# Editing a nanobody against a cupin protein

The target is a Cupin 2 conserved barrel domain-containing protein from Pseudomonadota: MSDQKTHSILRDALLDFFRNHSDTAAFDPFRGNMTGCGDDWVPTPKKELPVTRFLEKAVESACHESHDLLLLFARYSEKLKWEQTYTQGKDSIGDDMVNGYGFVEIIGKWGPFVSTQVRAGIGLFAPNVNYPMHYHSAEEVYCLLSGSADFRFDEGLTRRRDAGDTVYIRSMRHHGFRILSSPLAIFYIWQAGDLREKSTFVE

The starting nanobody, numbered sequentially along its chain: QVQLVESGGGLVQAGGSLRLSCAASGSISDFYLTGWYRQAPGKQRELVAAILIDDGIYYADSVKGRFTLSRDNAKNTVYLQMNSLKPEDTAVYYCNVYDKDTYWGQGTQVTVSS

This is the structural model for those sequences.
């Protein structure tokens, strides 16, 4: 199968997953831009990261609503560009985070399906990784596909989220999370604000 | 909408074999994935085996080498050949299709006695 066909199957699977869960209130702000995604495809390089070794474990801990979607991503993972935004030594994240996270974007400014309105794809985190408190101008939604994490939105309060849960994050809301014993996989959407922005860590 | 009809479950002695069948409405070769899940009492539903749209086949580690997944596109039917069955394989087996949404059969009971 060509890279374009593989990317098309994964884009369609993401859009179908969104549509089938779009009556969740957390998704409401994203409906217009997600349903308006076009077919502008560009080639992207293939890249693996250390975190991609956890894909099979993530599939094993997926909830039944997300299991098939995540299995498709795991099976076609070597055709994808796994990415990181934070640079070791320049950002306030530890080696555990650098070696234990990544994402694959299917819809976004740099492709493979070009959009200036949204960024959407799959994020993956190793067990026990801590993502420090951070913020950004884009509003965001996570849908947890597998695993569990303790989410922090304000000082002192931690809320457990599990596979099947959605988490809406308004523009500039401070958030962070710690992954529990299973790898965390998320479906993420960013929109509005500056979609090229790197998150700012809370000091 | 996809309709799924399972057959082939039953009671079998440990070490024996069963073949499950699932007939699907629509063209089975066009689905993102087609396969089987199982759920034992008190446990979560788990993937057993799946055929992807590119004809790649996935097996759970617990069944590799014992189970064989195949499909007949002309009959729109997927088969799970289960050999060397163990009591731990006792579960309800569900046919599963992923095509724009997830579809399930009603399930067929497999019981493996020692």
């Amino acid at each position: 199968m060509s890279d374009q066909k593989t990317h098309s199957i994964l884009r369609d699977a993401l859009l179908d997953f969104f549509r089938n869960h779009s009556d969740t209130a957390a998704f409401d702000p994203f409906r217009g831009n997600m349903t308006g995604c076009g077919d502008d495809w560009v080639p992207t390089p293939k890249k693996e990261l250390p975190v991609t070794r956890f894909l099979e474990k993530a599939v094993e801990s997926a909830c039944h609503e997300s299991h098939d979607l995540l299995l498709l991503f795991a099976r076609y993972s070597e055709k994808l560009k796994w990415e990181q935004t934070y640079t070791q030594g320049k950002d306030s994240i530890g080696d555990d985070m650098v070696n234990g996270y990544g994402f694959v974007e299917i819809i976004g400014k740099w492709g493979p399906f070009v959009s200036t309105q949204v960024r959407a794809g799959i994020g993956l985190f190793a067990p026990n990784v801590n993502y420090p408190m951070h913020y950004h101008s884009a509003e965001e939604v996570y849908c947890l596909l597998s695993g569990s994490a303790d989410f922090r939105f304000d000082e002192g309060l931690t809320r457990r989220r599990d596979a099947g849960d959605t988490v809406y994050i308004r523009s500039m809301r401070h958030h962070g999370f710690r992954i529990l014993s299973s790898p965390l996989a998320i479906f993420y959407i960013w929109q509005a604000g500056d979609l090229r922005e790197k998150s700012t860590f809370v000091e | 909408q996809v309709q799924l009809v399972e057959s082939g479950g039953g009671l079998v002695q440990a070490g024996g074999s069963l073949r499950l069948s699932c007939a699907a409405s629509g063209s089975i070769s066009d689905f993102y994935l087609t396969g089987w899940y199982r759920q034992a009492p008190g446990k979560q539903r788990e993937l057993v085996a799946a055929i992807l749209i590119d004809d790649g086949i996935y097996y759970a580690d617990s069944v590799k080498g014992r189970f064989t997944l195949s499909r007949d596109n002309a009959k729109n039917t997927v088969y799970l050949q289960m050999n060397s069955l163990k009591p731990e394989d006792t579960a309800v087996y569900y046919c599963n299709v992923y095509d724009k949404d997830t579809y399930w059969g009603q399930g067929t009971q497999v019981t493996v006695s020692s």

All structures and outcomes here are computed predictions, untested by experiment.

## 1. Positions 53, 56 and 96

In the binder, I53 grazes target I9 and Y76, G56 grazes target R75, and N96 hydrogen-bonds to target D68. Does combining I to V at position 53, G to A at position 56 and N to I at position 96 strengthen or weaken the complex?

It weakens the predicted complex sharply, leaving no reliable binding pose. Losing the D68 bond may contribute, but the edits cannot be separated. The starting design remains the baseline.

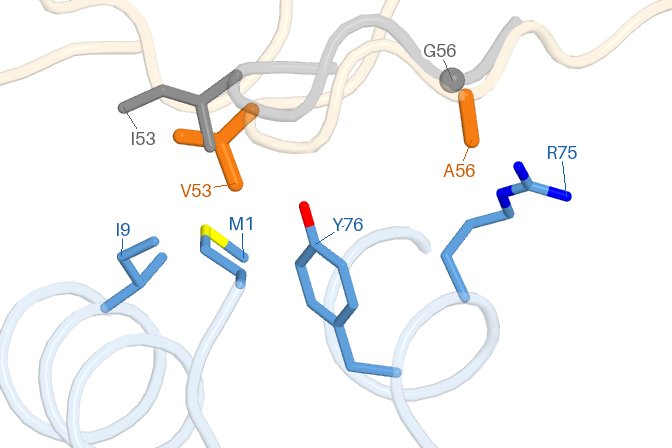
I to V at position 53 and G to A at position 56, overlaid on the baseline pose near target I9, R75 and Y76, with old side chains gray, new ones orange and target residues blue. Here and below, any dashes link polar atoms that lie close in one sampled model; the text goes by what most predictions agree on, which may be fewer bonds.

## 2. Position 54

Binder D54, in CDR2, rests against target M1 and Y76 and hydrogen-bonds to the latter. Does D to E at position 54 weaken or strengthen the grip?

It weakens the predicted grip greatly, and the mutant cannot be placed with confidence. Glutamate keeps the charge but adds a carbon, suggesting that reach matters here.

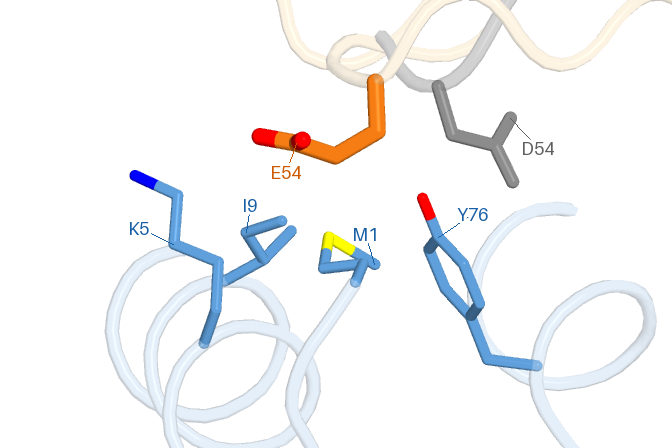
D to E at position 54, beside target M1, K5, I9 and Y76.

## 3. Position 56

Binder G56 has no side chain and only brushes target R75. Would G to F at position 56 be expected to raise or lower binding?

Raise it, by a large margin. F56 lies against R75, and in this setting the ring probably gives the arginine a surface that glycine cannot. Elsewhere, binder T102 gains a hydrogen bond to target D16. This mutant becomes the baseline.

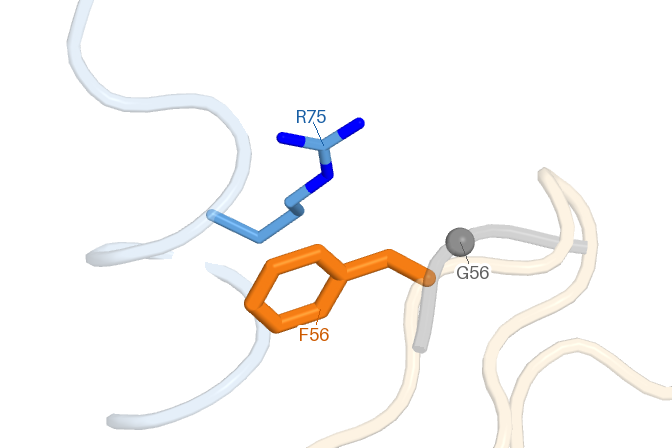
G to F at position 56, beside target R75.

## 4. Position 101

Binder D101, in CDR3, forms a salt bridge with target R19 but sits near the like charge of target D16. What does D to S at position 101 do to affinity?

Nothing meaningful; predicted affinity holds steady, and the baseline stays. Serine only skims both residues, so losing an attraction and a repulsion together may even out.

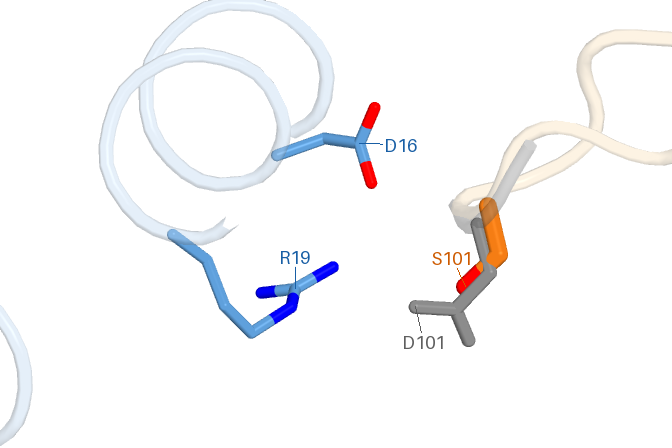
D to S at position 101, beside target D16 and R19.

## 5. Positions 52, 57 and 101

Binder L52 leans on target L72 and R75, binder I57 has no lasting contact, and D101 lies by target D16 and R19. Would L to Y at position 52, I to T at position 57 and D to S at position 101 make the binder better?

Probably, yes: predicted binding improves, and all three enter the baseline. Y52 keeps leucine's contacts and adds a hydrogen bond to the backbone of target L71. S101 bonds to target N20, while T57 stays uninvolved. Tyrosine's mix of packing and bonding is a plausible cause, though it is not tested alone.

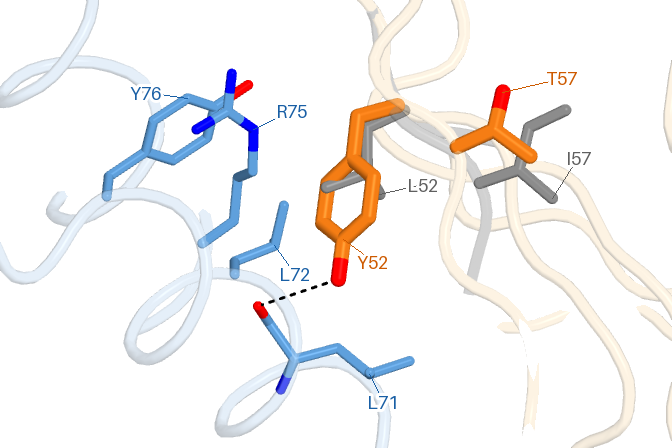
L to Y at position 52 and I to T at position 57, with target L71, L72, R75 and Y76.

## 6. Position 98

Binder Y98, in CDR3, hydrogen-bonds to target D16 and presses against D16, D68 and L72. Would Y to L at position 98 tighten or loosen the grip?

Tighten it, the prediction says, making this the new baseline. L98 nestles against target A13 and D16, and binder Y37 regains a hydrogen bond to target D68. A compact, nonpolar side chain may fit better beside the alanine.

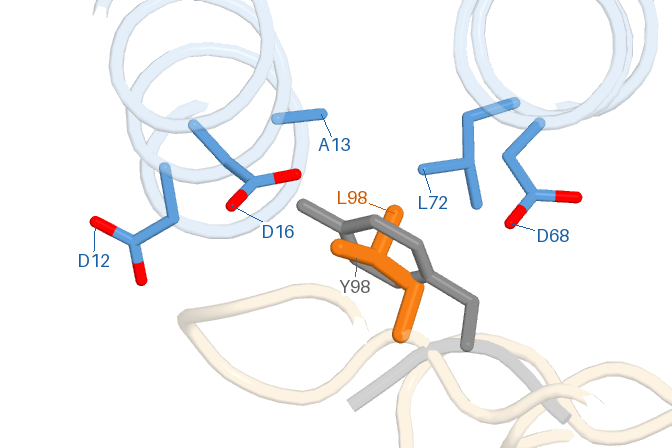
Y to L at position 98, among target A13, D16, D68 and L72.

## 7. Positions 52, 54 and 101

Binder Y52 covers target L71, L72 and R75. Binder D54 now forms a salt bridge with target R75 and bonds to Y76, while S101 grazes target D16 and R19. Do Y to S at position 52, D to Q at position 54 and S to V at position 101 strengthen or weaken the complex?

They weaken the modelled complex severely, and no trustworthy pose emerges. Removing both a ring and a negative charge from around R75 is a likely reason.

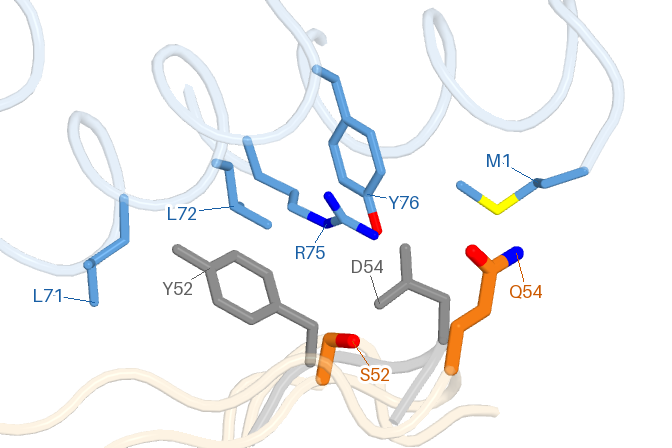
Y to S at position 52 and D to Q at position 54, overlaid on the baseline pose near target L71, L72, R75 and Y76.

## 8. Position 101

Binder S101 scarcely reaches target D16 and R19. Does S to Y at position 101 weaken or strengthen the grip?

Neither; the predicted grip is essentially unchanged, so serine stays. The ring does settle against R19, but this position seems tolerant, and an added contact need not pay off.

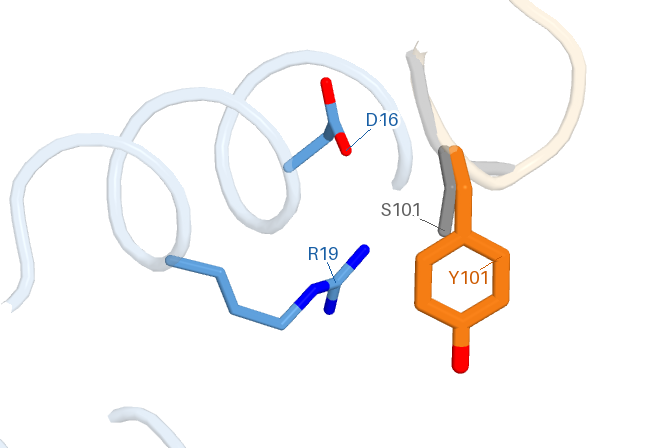
S to Y at position 101, beside target D16 and R19.

## 9. Position 98

Binder L98 sits against target A13 and D16. Would L to H at position 98 be expected to raise or lower binding?

Lower it, most likely. Histidine keeps both contacts and reaches target D68, but binder T102 loses its backbone bond to D16, and binder L33 leaves target L72. Like tyrosine, this polar ring may fit less comfortably than leucine.

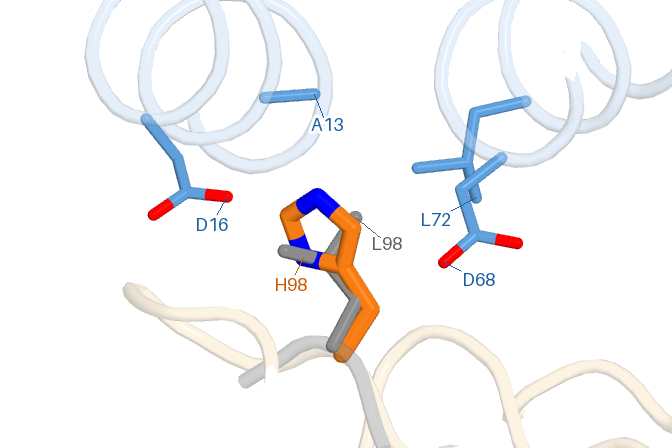
L to H at position 98, among target A13, D16, D68 and L72.

## 10. Positions 32, 53 and 54

Binder Y32, in CDR1, lies on target I9 and D12 and hydrogen-bonds to D12. Binder I53 skims target M1, I9 and Y76, and binder D54 holds target R75 and Y76. What do Y to R at position 32, I to V at position 53 and D to G at position 54 do to affinity?

They lower predicted affinity steeply, leaving the pose uncertain. Two well-connected side chains change at once, and either loss could matter.

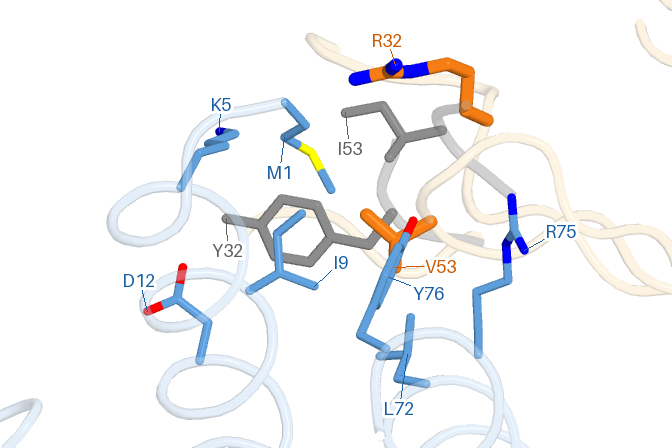
Y to R at position 32 and I to V at position 53, overlaid on the baseline pose near target M1, I9, D12 and Y76.

## 11. Positions 52, 98 and 102

Binder Y52 bonds to the backbone of target L71, L98 meets target A13 and D16, and T102 bonds to D16 through both backbone and side chain. Would Y to M at position 52, L to Y at position 98 and T to S at position 102 make the binder better?

Probably not; it looks far worse. M52 touches target L71 and R75 without the hydrogen bond, Y98 bonds to D16, and S102 lets go of D16. The lost bonds may add to the cost of restoring tyrosine, already the poorer choice at 98.

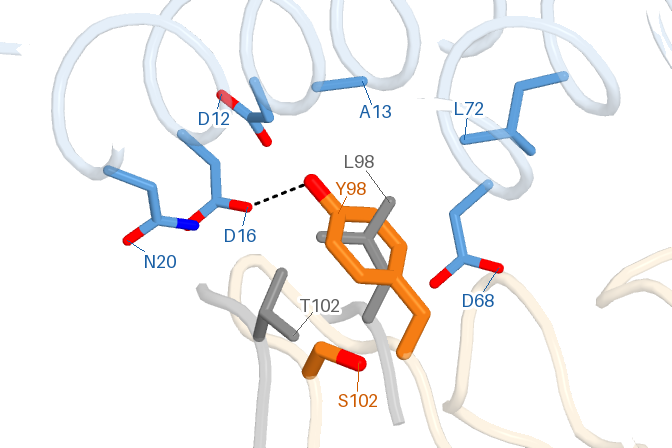
L to Y at position 98 and T to S at position 102, with target A13, D16, D68 and L72.

## 12. Position 102

Binder T102, in CDR3, hydrogen-bonds to target D16. Would T to G at position 102 tighten or loosen the grip?

Loosen it drastically, by prediction, with no dependable pose. Glycine removes the hydroxyl and frees the backbone, which could undermine both ways of holding D16.

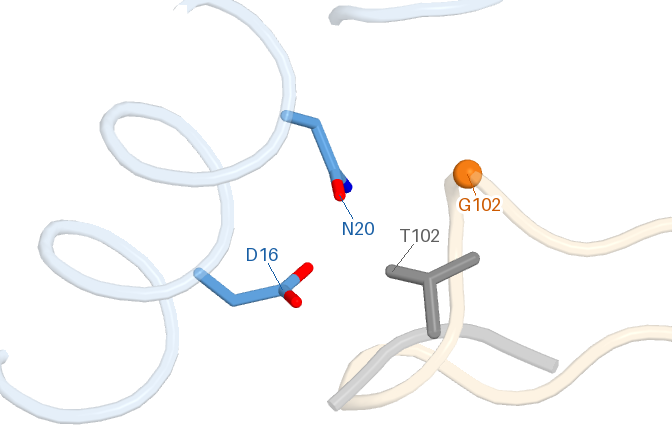
T to G at position 102, overlaid on the baseline pose near target D16 and N20.

## 13. Positions 32, 58 and 101

Binder Y32 touches target I9 and bonds to D12, binder Y58 covers target V59 and L71, and S101 brushes target D16 and R19. Do Y to F at position 32, Y to N at position 58 and S to I at position 101 strengthen or weaken the complex?

They weaken the computed complex greatly, and its arrangement becomes unclear. Since position 101 has tolerated other edits, suspicion falls on the lost hydroxyl at 32 or the lost ring at 58.

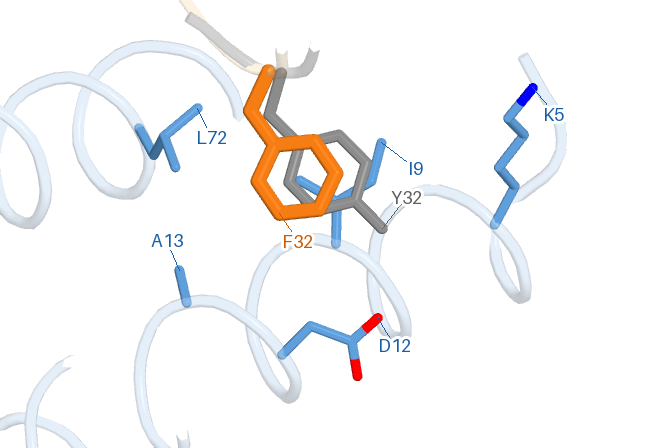
Y to F at position 32, among target I9, D12, A13 and L72.

## 14. Position 100

Binder K100 makes a backbone hydrogen bond to target R19. Does K to R at position 100 weaken or strengthen the grip?

Neither, in the prediction, so lysine stays. Arginine adds contact with target D12 but keeps the same charge and backbone bond, which may be why little changes.

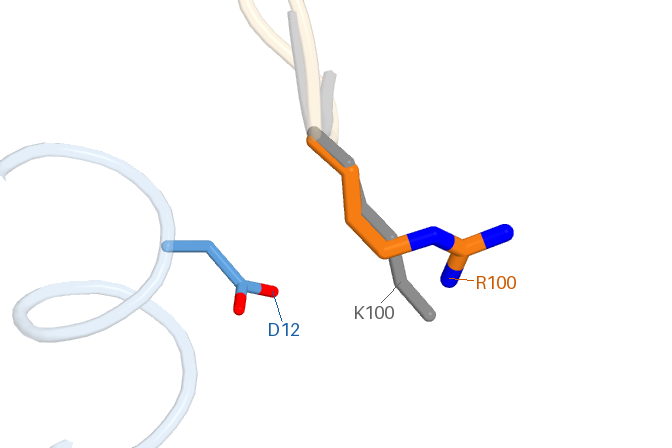
K to R at position 100, beside target D12.

## 15. Position 33

Binder L33, in CDR1, fits against target D68, L71 and L72. Would L to P at position 33 be expected to raise or lower binding?

Lower it, and by a lot; no convincing pose remains. Proline probably gives up leucine's hydrophobic reach and may also distort the backbone.

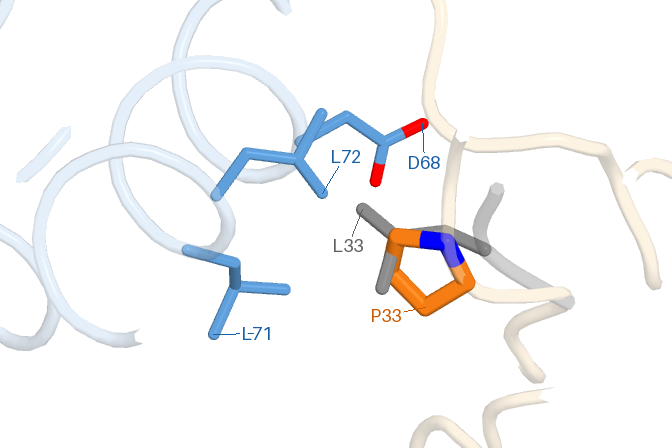
L to P at position 33, overlaid on the baseline pose near target D68, L71 and L72.

## 16. Position 56

Binder F56 rests on target R75. What does F to N at position 56 do to affinity?

It lowers predicted affinity. Asparagine still meets R75, but a small amide is presumably a poorer partner for arginine than an aromatic face. Binder L33 also loses contact with target L72.

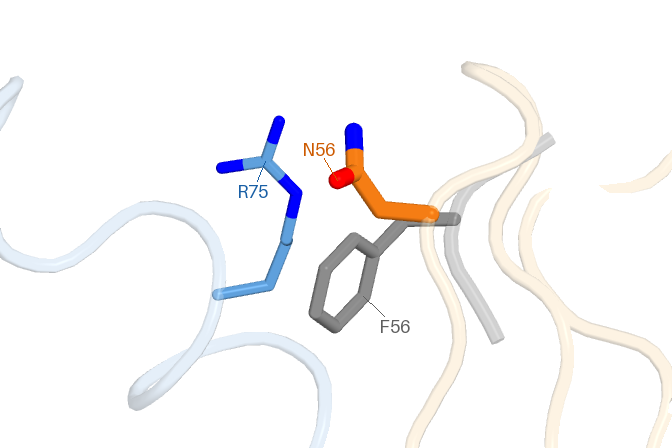
F to N at position 56, beside target R75.

## 17. Positions 52, 56 and 99

Binder Y52 bonds to target L71 and shares target R75 with F56, while binder D99 has no stable contact. Would Y to F at position 52, F to G at position 56 and D to G at position 99 make the binder better?

Probably not; it looks unchanged, and the baseline stands. F52 keeps the packing without the bond, G56 barely reaches R75, and G99 grazes target D12. Binder N96 gains a bond to target D68. The contacts do not explain why losing F56 is tolerated here; the other edits may compensate.

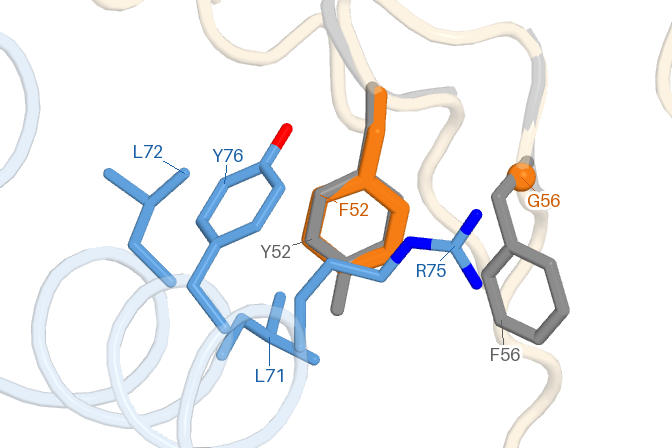
Y to F at position 52 and F to G at position 56, with target L71, L72, R75 and Y76.

## What this target wants

The best design is mutant 6, predicted to bind far better than the start. It carries L to Y at position 52, G to F at position 56, I to T at position 57, Y to L at position 98 and D to S at position 101.

Its sequence: QVQLVESGGGLVQAGGSLRLSCAASGSISDFYLTGWYRQAPGKQRELVAAIYIDDFTYYADSVKGRFTLSRDNAKNTVYLQMNSLKPEDTAVYYCNVLDKSTYWGQGTQVTVSS

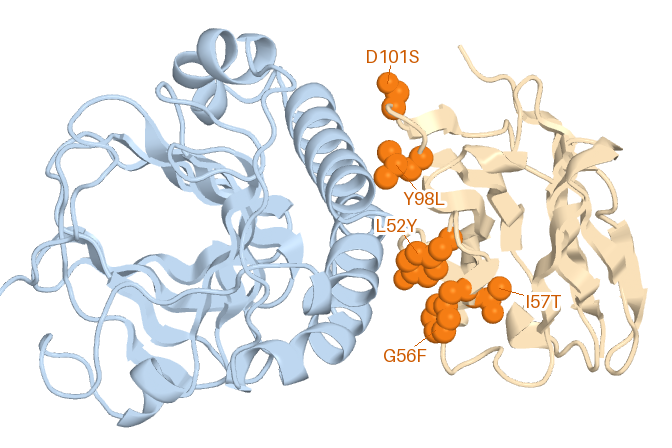
The final complex, with the target pale blue, the binder pale orange and side chains that differ from the start as orange spheres.

Along the target's helical stretch from H67 to Y76, the predictions favor hydrophobic cover for L71 and L72, supplied by binder L33, Y58 and an aromatic ring at 52. Binder framework residues Y37 and L47 add contact with target H67. Around target R75, they favor the short acidic D54 and phenylalanine at 56, although that ring's value seems to depend on other positions.

Along target I9 to R19, they favor tyrosine at binder position 32, compact nonpolar leucine at 98 and threonine at 102 to hold target D16. Position 101 is permissive, and 100 accepts arginine.

The predictions argue against proline at 33, a longer acid at 54, asparagine at 56, polar rings at 98 and glycine at 102.